Researcher: The target is the phage PhiH1 repressor protein: MKPADTYILEFMAQTQAKLKPASIALNVPYSPNWVGQRCRELAKRGLLEHDSENGAYTITENGISVAEREIDAGELEDDGDEE

The starting minibinder is: MSEEEFRKLLKENEEEFLKAARKGDEKTLDKLHKIFIKSMPPKLRKEVVKFLKERSKDEPSGQKFAKAIENGEEEYDEDMSNYFAGLYIRLLRQ

Backbone model:
Amino acid sequence: MKPADTYILEFMAQTQAKLKPASIALNVPYSPNWVGQRCRELAKRGLLEHDSENGAYTITENGISVAEREIDAGELEDDGDEE
Amino acid sequence: MSEEEFRKLLKENEEEFLKAARKGDEKTLDKLHKIFIKSMPPKLRKEVVKFLKERSKDEPSGQKFAKAIENGEEEYDEDMSNYFAGLYIRLLRQ
């Protein structure tokens, strides 16, 4: 899982909108090309659903669950590990 | 129109916009774009154009969308439609 995936899933879980990668990229700190690549990978993992007719993505139930876990982990683990 | 009045307009149409965005209802999204592009205050329009040009550096479709916003263009092609919903979602979230 790449850093961009967390941003994408959190944004998509909050909006639950059907969006093309270029639109998603306006709402996360990554380029449209990188967002597009990550969206394809997230769809392969079943975290997003791809509508091949228009190139848009929606979040799945599994994607929402992962986003909720990422949000919860971020809130709890701010002052990180010692190694 | 003032930025405060424009953001009230966005809020008043938020439910319709998000419902359309969830369904991929492009007819409704196009209608709302025409309303929002006409009403966008000059200062906000300039800030949006600057943002779009920075985020789409070296991407012709994003630069085209930035020009469409700058010129208040109501009609646009598929390349520009790729950015439409994302822009207005961003404005609603600010």
């Amino acid at each position: 899982m790449k850093p961009a995936d967390t941003y994408i899933l959190e944004f998509m879980a909050q909006t639950q909108a059907k969006l093309k990668p270029a639109s998603i990229a306006l709402n996360v700190p990554y380029s449209p090309n990188w967002v597009g690549q990550r969206c394809r990978e997230l769809a392969k993992r079943g975290l997003l659903e791809h509508d091949s007719e228009n190139g848009a993505y929606t979040i799945t139930e599994n994607g929402i669950s992962v986003a909720e876990r990422e949000i919860d982990a971020g809130e709890l683990e701010d002052d990180g590990d010692e190694e | 129109m003032s930025e405060e009045e424009f953001r009230k307009l966005l809020k008043e149409n938020e439910e319709e916009f998000l419902k359309a965005a969830r369904k991929g209802d492009e007819k409704t999204l196009d209608k709302l774009h025409k309303i929002f592009i006409k009403s966008m205050p000059p200062k906000l329009r300039k800030e949006v154009v600057k943002f779009l040009k920075e985020r789409s550096k070296d991407e012709p479709s994003g630069q085209k969308f930035a020009k469409a916003i700058e010129n208040g263009e109501e009609e646009y092609d598929e390349d520009m439609s790729n950015y439409f919903a994302g822009l207005y979602i961003r404005l609603l979230r600010q």

Modeller: Every structure and binding outcome here comes from prediction, not measurement.

Researcher: Binder R90, in helix 5, hydrogen-bonds to the backbone of target L26. Would R90I count as an affinity-maturing mutation?

Modeller: No, it erodes predicted affinity, so the starting sequence remains the working design. Isoleucine rests against target L26 and N27 without that bond. The lost bond need not be the cause: a side chain that branches so near the backbone may simply fit this spot poorly.

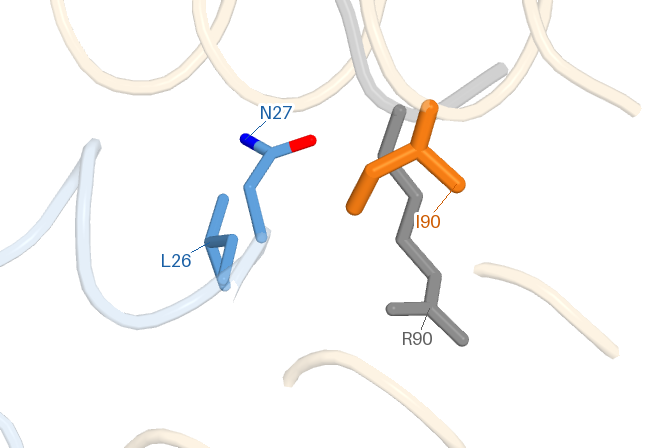
R90I beside target L26 and N27, with the old side chain gray, the new one orange and target residues blue. Dashes in these pictures mark polar contacts in a single prediction; the discussion ignores those that don't recur across predictions.

Researcher: Binder I89, also in helix 5, lies against target F11 and L19. True or false: I89T strengthens binding.

Modeller: False; predicted binding gets weaker, and I89 stays. Threonine touches target F11 and T15, while binder N82 loses hydrogen bonds to target K20 and S23. A smaller, polar side chain probably covers the hydrophobic patch around F11 less well.

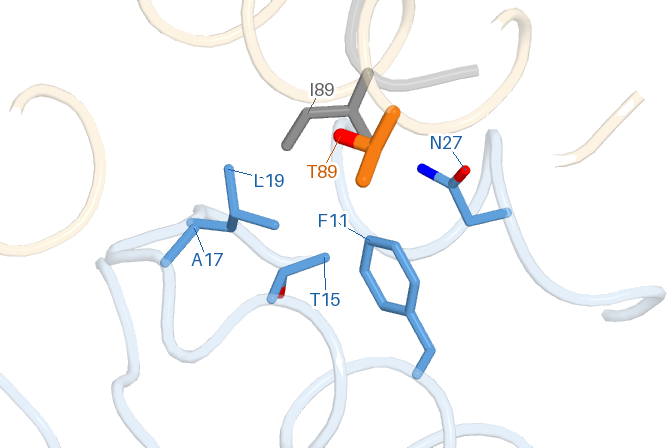
I89T with target F11, T15, A17, L19 and N27.

Researcher: Binder H33, in helix 2, has no consistent contact with the target. Give me a call on H33A: keep, cut, or indifferent?

Modeller: Keep; predicted binding improves, and H33A enters the working design. Alanine makes no consistent contact either. Elsewhere, binder N82 exchanges some hydrogen bonds for ones to the backbone of target K18 and K20, and now touches L19. The effect may be indirect, since contacts at the mutated position don't explain it.

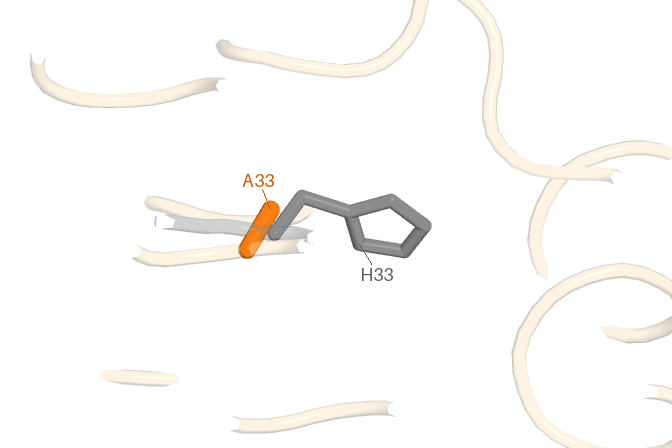
H33A, with no target residue near enough to draw.

Researcher: Binder A85, in helix 5, just grazes target L19 and S23. With A85H, would the complex be more or less stable?

Modeller: Far less stable in the prediction, so alanine stays. Histidine still only grazes those residues, and binder N82 loses its contact with target L19 and its bonds to the K18 and K20 backbone. The ring likely crowds a place where the two proteins need to sit close.

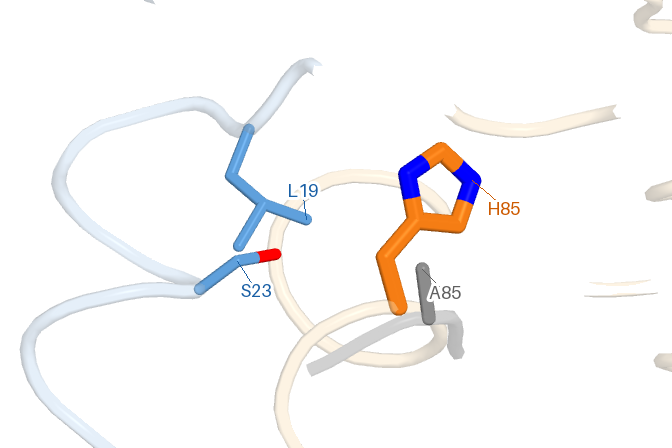
A85H with target L19 and S23.

Researcher: In the working design, binder I89 rests on target F11 and T15. Would I89G mature affinity?

Modeller: No, computed affinity falls, and the candidate is dropped. Glycine leaves both residues and merely brushes target N27. New contacts elsewhere, including a salt bridge from binder D79 to target K20, don't compensate. Together with threonine, this suggests the position needs hydrophobic bulk, and glycine may also loosen the helix.

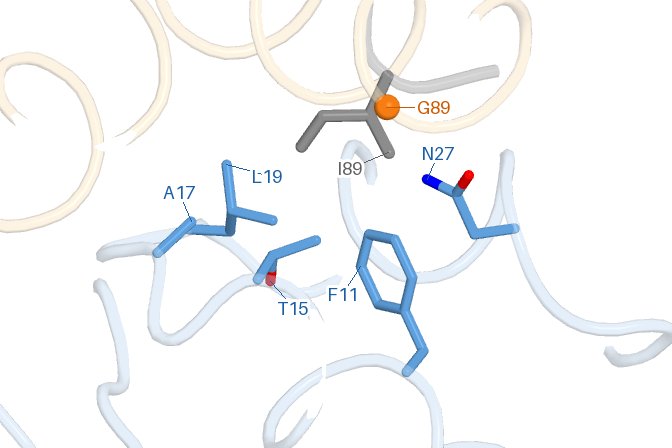
I89G with target F11, T15, A17, L19 and N27.

Researcher: Binder G24 sits in a loop, in faint contact with target K18. True or false: G24A strengthens binding.

Modeller: False; modelled binding gets much weaker, so G24 is retained. Alanine has no lasting target contact, but losing so faint a touch hardly explains the drop. Glycine can adopt backbone angles that are costly for alanine, and this loop may need them.

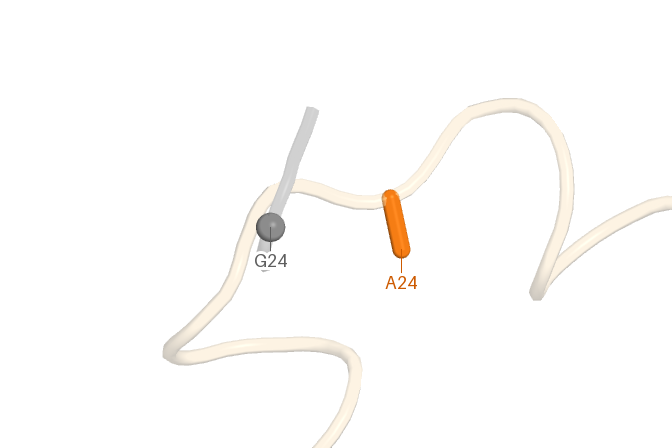
G24A, with the old binder laid onto the new pose and no target residue close enough to draw.

Researcher: Binder L87, in helix 5, only skims target L26. Is L87F one to keep, one to cut, or indifferent?

Modeller: Indifferent; predicted binding is flat, and leucine stays. Phenylalanine also only skims L26. Binder Y83 gains contact with that residue while binder L52 loses it, so the larger ring seems to reshuffle the packing without improving it.

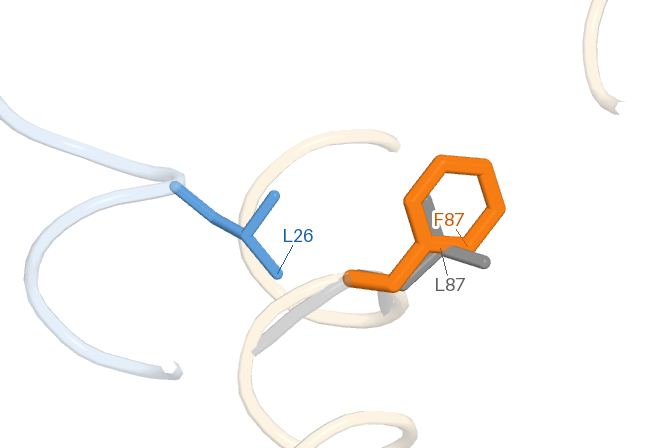
L87F with target L26.

Researcher: Binder Y83, in helix 5, leans on target A22. If Y83L goes in, is the complex more or less stable?

Modeller: More stable, as computed, so Y83L joins H33A in the working design. Leucine keeps the A22 contact, and its backbone hydrogen-bonds to target S23. Binder N82 also gains a bond to S23, while binder G86 loses one. The smaller side chain plausibly lets helix 5 settle better against this target helix.

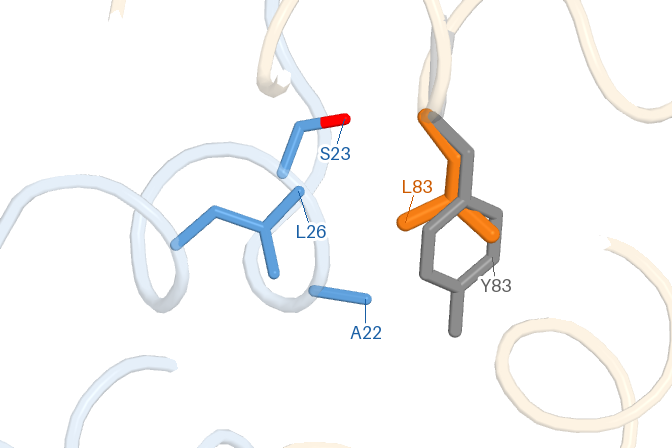
Y83L with target A22, S23 and L26.

Researcher: Binder L52, in helix 3, sits against target L26. Would L52Q be considered affinity-maturing?

Modeller: No, predicted affinity stays flat, and we keep leucine. The polar glutamine hardly reaches L26, but binder D79 gains a salt bridge to target K20 and the hydrogen bonds around target S23 rearrange. These shifts may offset the reduced packing.

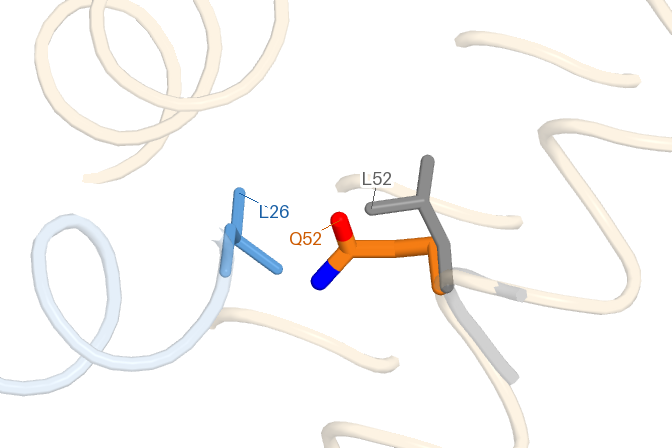
L52Q with target L26.

Researcher: Binder S56, a turn further along helix 3, makes no persistent target contact. True or false: S56L strengthens binding.

Modeller: True, predicted binding improves, and S56L is carried forward. Leucine reaches target A22 and L26, probably covering nonpolar surface that serine is too short and polar to use. Elsewhere, binder E59 meets target P32, binder L83 rests on target S23, and binder D79 forms a salt bridge with target K20.

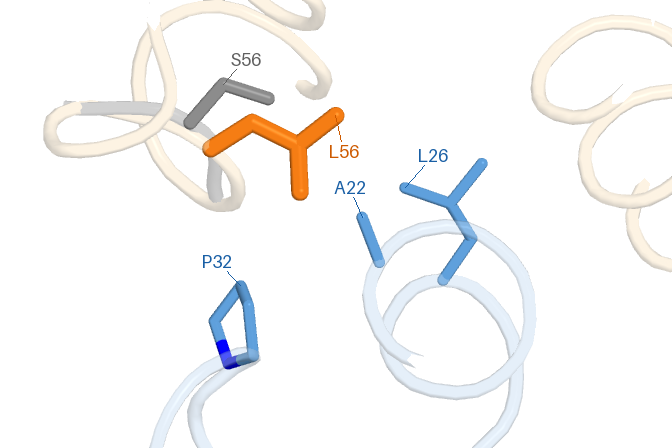
S56L with target A22, L26 and P32.

Researcher: Binder L83 now touches target A22 and S23, with a backbone hydrogen bond to the latter. Your call on L83F: keep, cut, or indifferent?

Modeller: Cut; modelled binding worsens. Phenylalanine holds on to A22 but loses both interactions with S23. Tyrosine also fares worse than leucine here, which points to the bulky aromatic ring, more than the hydroxyl, as the likely problem.

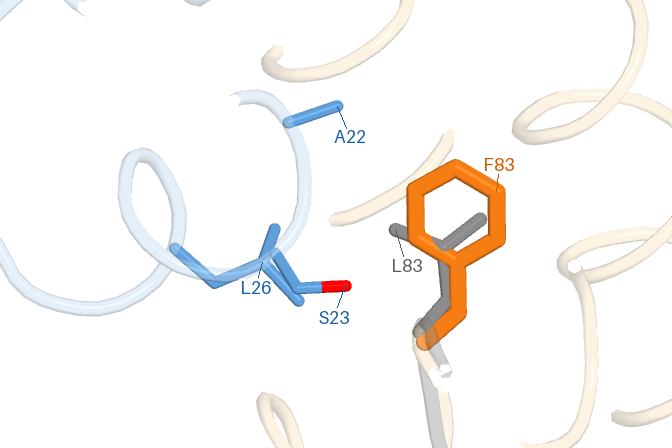
L83F with target A22, S23 and L26.

Researcher: Binder F51, in helix 3, presses against target L26. Would F51M make the complex more or less stable?

Modeller: About equally stable in the prediction, so F51 remains. Methionine makes the same contact, suggesting that a flexible nonpolar chain serves as well as a ring beside this leucine.

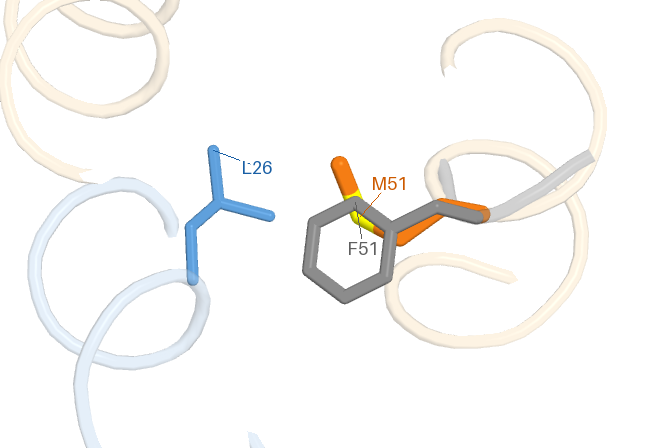
F51M with target L26.

Researcher: Binder R90 bonds to the backbone of target L26 through its side chain, and to target N27 through its own backbone. Does R90Y mature affinity?

Modeller: No, expected affinity is level, and arginine stays. Tyrosine retains the bond to N27 and loses the one to L26, so that side-chain bond appears dispensable. Isoleucine's penalty may therefore reflect its shape, though that candidate comes from an earlier working design.

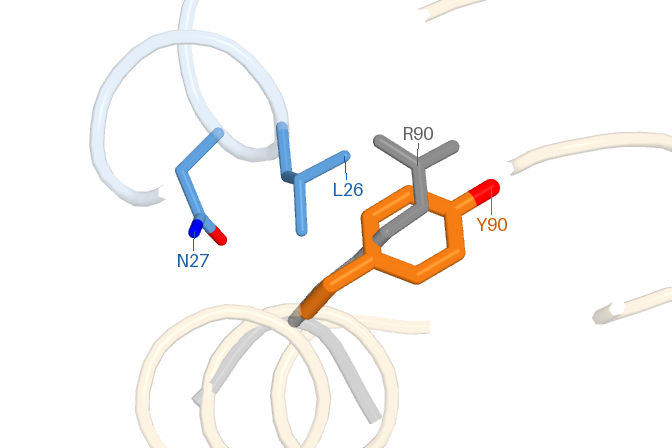
R90Y with target L26 and N27.

Researcher: Binder R55, in helix 3, hydrogen-bonds to the backbone of target A25 and V28. True or false: R55W strengthens binding.

Modeller: False; predicted binding is essentially unchanged, and the mutation is left out. Tryptophan keeps the A25 bond, gives up the V28 bond and spreads over target L26, P29 and Y30. Its broad ring may repay in packing about what it costs in polar contact.

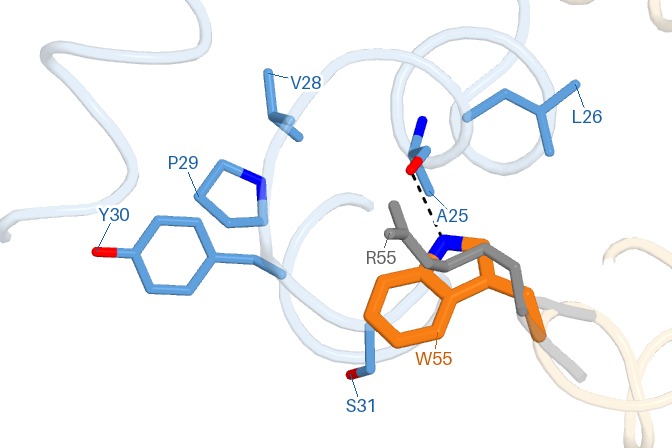
R55W with target A25, L26, V28, P29, Y30 and S31.

Researcher: Binder E78, in helix 5, forms a salt bridge with target K20. Keep, cut, or indifferent on E78P?

Modeller: Indifferent; computed binding is flat, so E78 stays. Proline makes no regular target contact, and the bridge from binder D79 to K20 disappears too. These charge pairs seem to add little, as is common for salt bridges that compete with water.

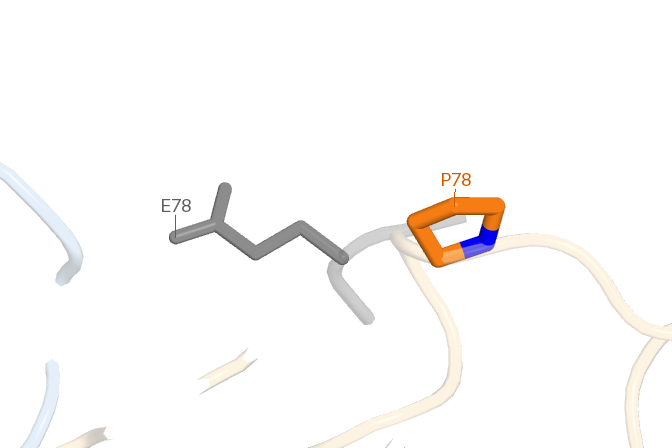
E78P, with the old binder laid onto the new pose and no target residue within drawing range.

Researcher: Back to binder F51 and its contact with target L26. With F51I, is the complex more or less stable?

Modeller: Predicted stability is about equal, and the working design is unchanged. Isoleucine only brushes L26, and binder D79 loses its bridge to target K20. Close packing from this position appears optional, perhaps because binder L52 and L56 also cover L26.

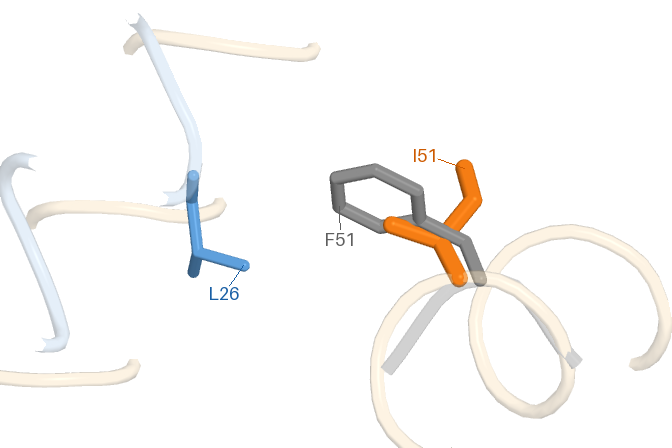
F51I with target L26.

Researcher: Binder N82, in helix 5, touches target L19 and K20 and hydrogen-bonds to S23 and the backbone of K18 and K20. Would N82D be affinity-maturing?

Modeller: No, modelled affinity stays flat, so asparagine remains. Aspartate keeps the packing, the K20 bond and its own backbone bond to S23, but loses the side-chain bonds to K18 and S23. It lacks asparagine's amide donor, yet its similar shape may preserve enough of the fit.

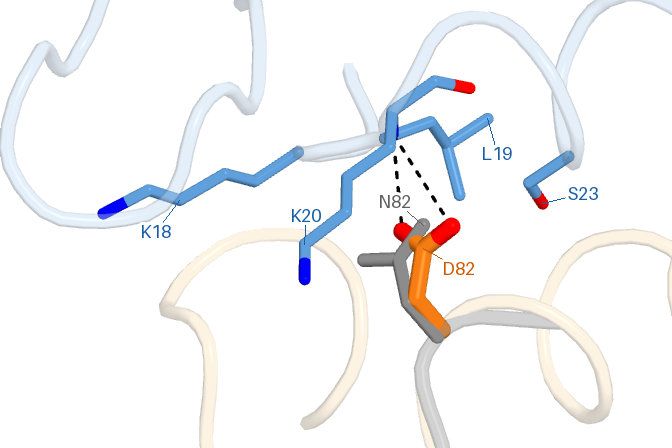
N82D with target K18, L19, K20 and S23.

Researcher: Binder R55 still reaches the backbone of target A25 and V28. True or false: R55N strengthens binding.

Modeller: False; binding is predicted to be much the same, and R55 is retained. The shorter asparagine loses both hydrogen bonds and only grazes target P32. Arginine's bonds therefore probably bring little net benefit, perhaps because fixing a long side chain and stripping its water is costly.

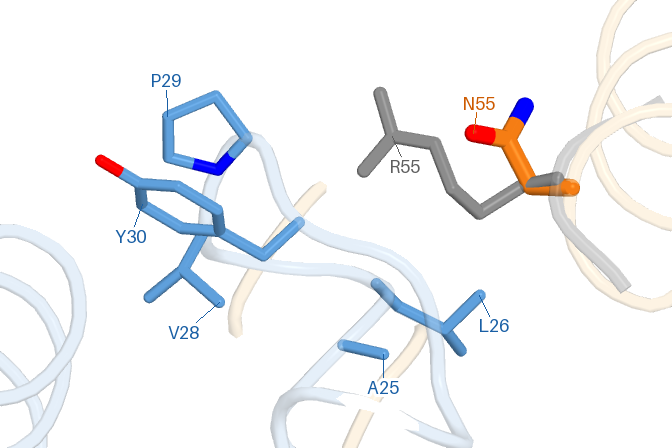
R55N with target A25, L26, V28, P29 and Y30.

Researcher: Binder E59, in a loop, lies against target P32. What is the call on E59D: keep, cut, or indifferent?

Modeller: Indifferent; predicted binding holds level, so glutamate stays. Aspartate has the same charge but less reach, leaving P32 and only skimming target A22. Binder D79 loses its salt bridge and binder L83 its packing against target S23. The P32 contact looks peripheral.

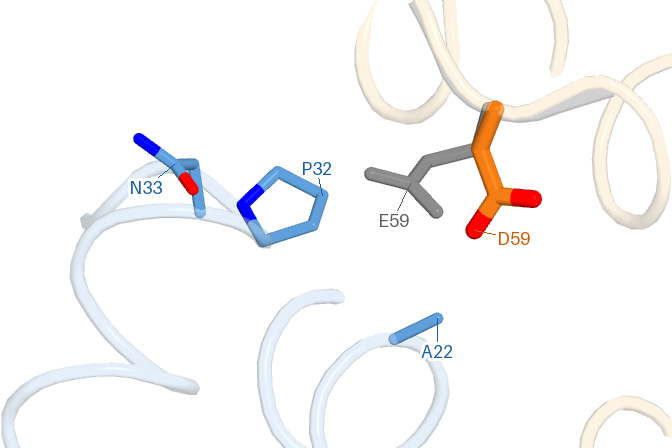
E59D with target A22, P32 and N33.

Researcher: Which design comes out best overall?

Modeller: The one carrying H33A, S56L and Y83L. Its predicted binding is far better than the starting design's, and its interface is modelled with confidence. Its sequence is: MSEEEFRKLLKENEEEFLKAARKGDEKTLDKLAKIFIKSMPPKLRKEVVKFLKERLKDEPSGQKFAKAIENGEEEYDEDMSNLFAGLYIRLLRQ

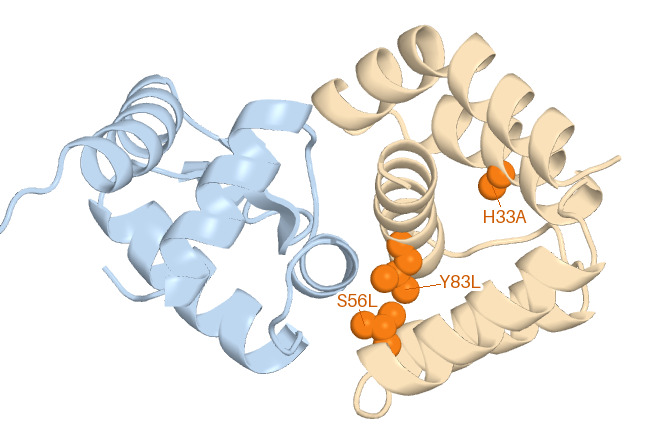
The whole final complex, with the target pale blue, the binder pale orange and the side chains changed by H33A, S56L and Y83L as orange spheres.

Researcher: What does this target want from a binder?

Modeller: The predictions favor nonpolar side chains of the right size around target A22, S23 and L26. Leucine suits both binder 56, where serine falls short, and binder 83, where aromatic rings do worse. They also favor a substantial hydrophobic residue at binder 89 against target F11, with isoleucine ahead of threonine and glycine. Between these patches, binder N82 hydrogen-bonds to target K18, K20 and S23, though aspartate does about as well. Alanine is preferred to histidine at binder 33, for reasons the contacts leave unclear.

The largest predicted penalties come from enlarging binder G24 to alanine or A85 to histidine, so those positions are best left small. At binder 90, arginine or tyrosine serves, while isoleucine is one to avoid. The mutations tried at binder 51, 52, 55, 59, 78 and 87 leave predicted binding about level, even when they remove hydrogen bonds or salt bridges. For this target, the predictions appear to reward a close steric fit more than extra polar contacts.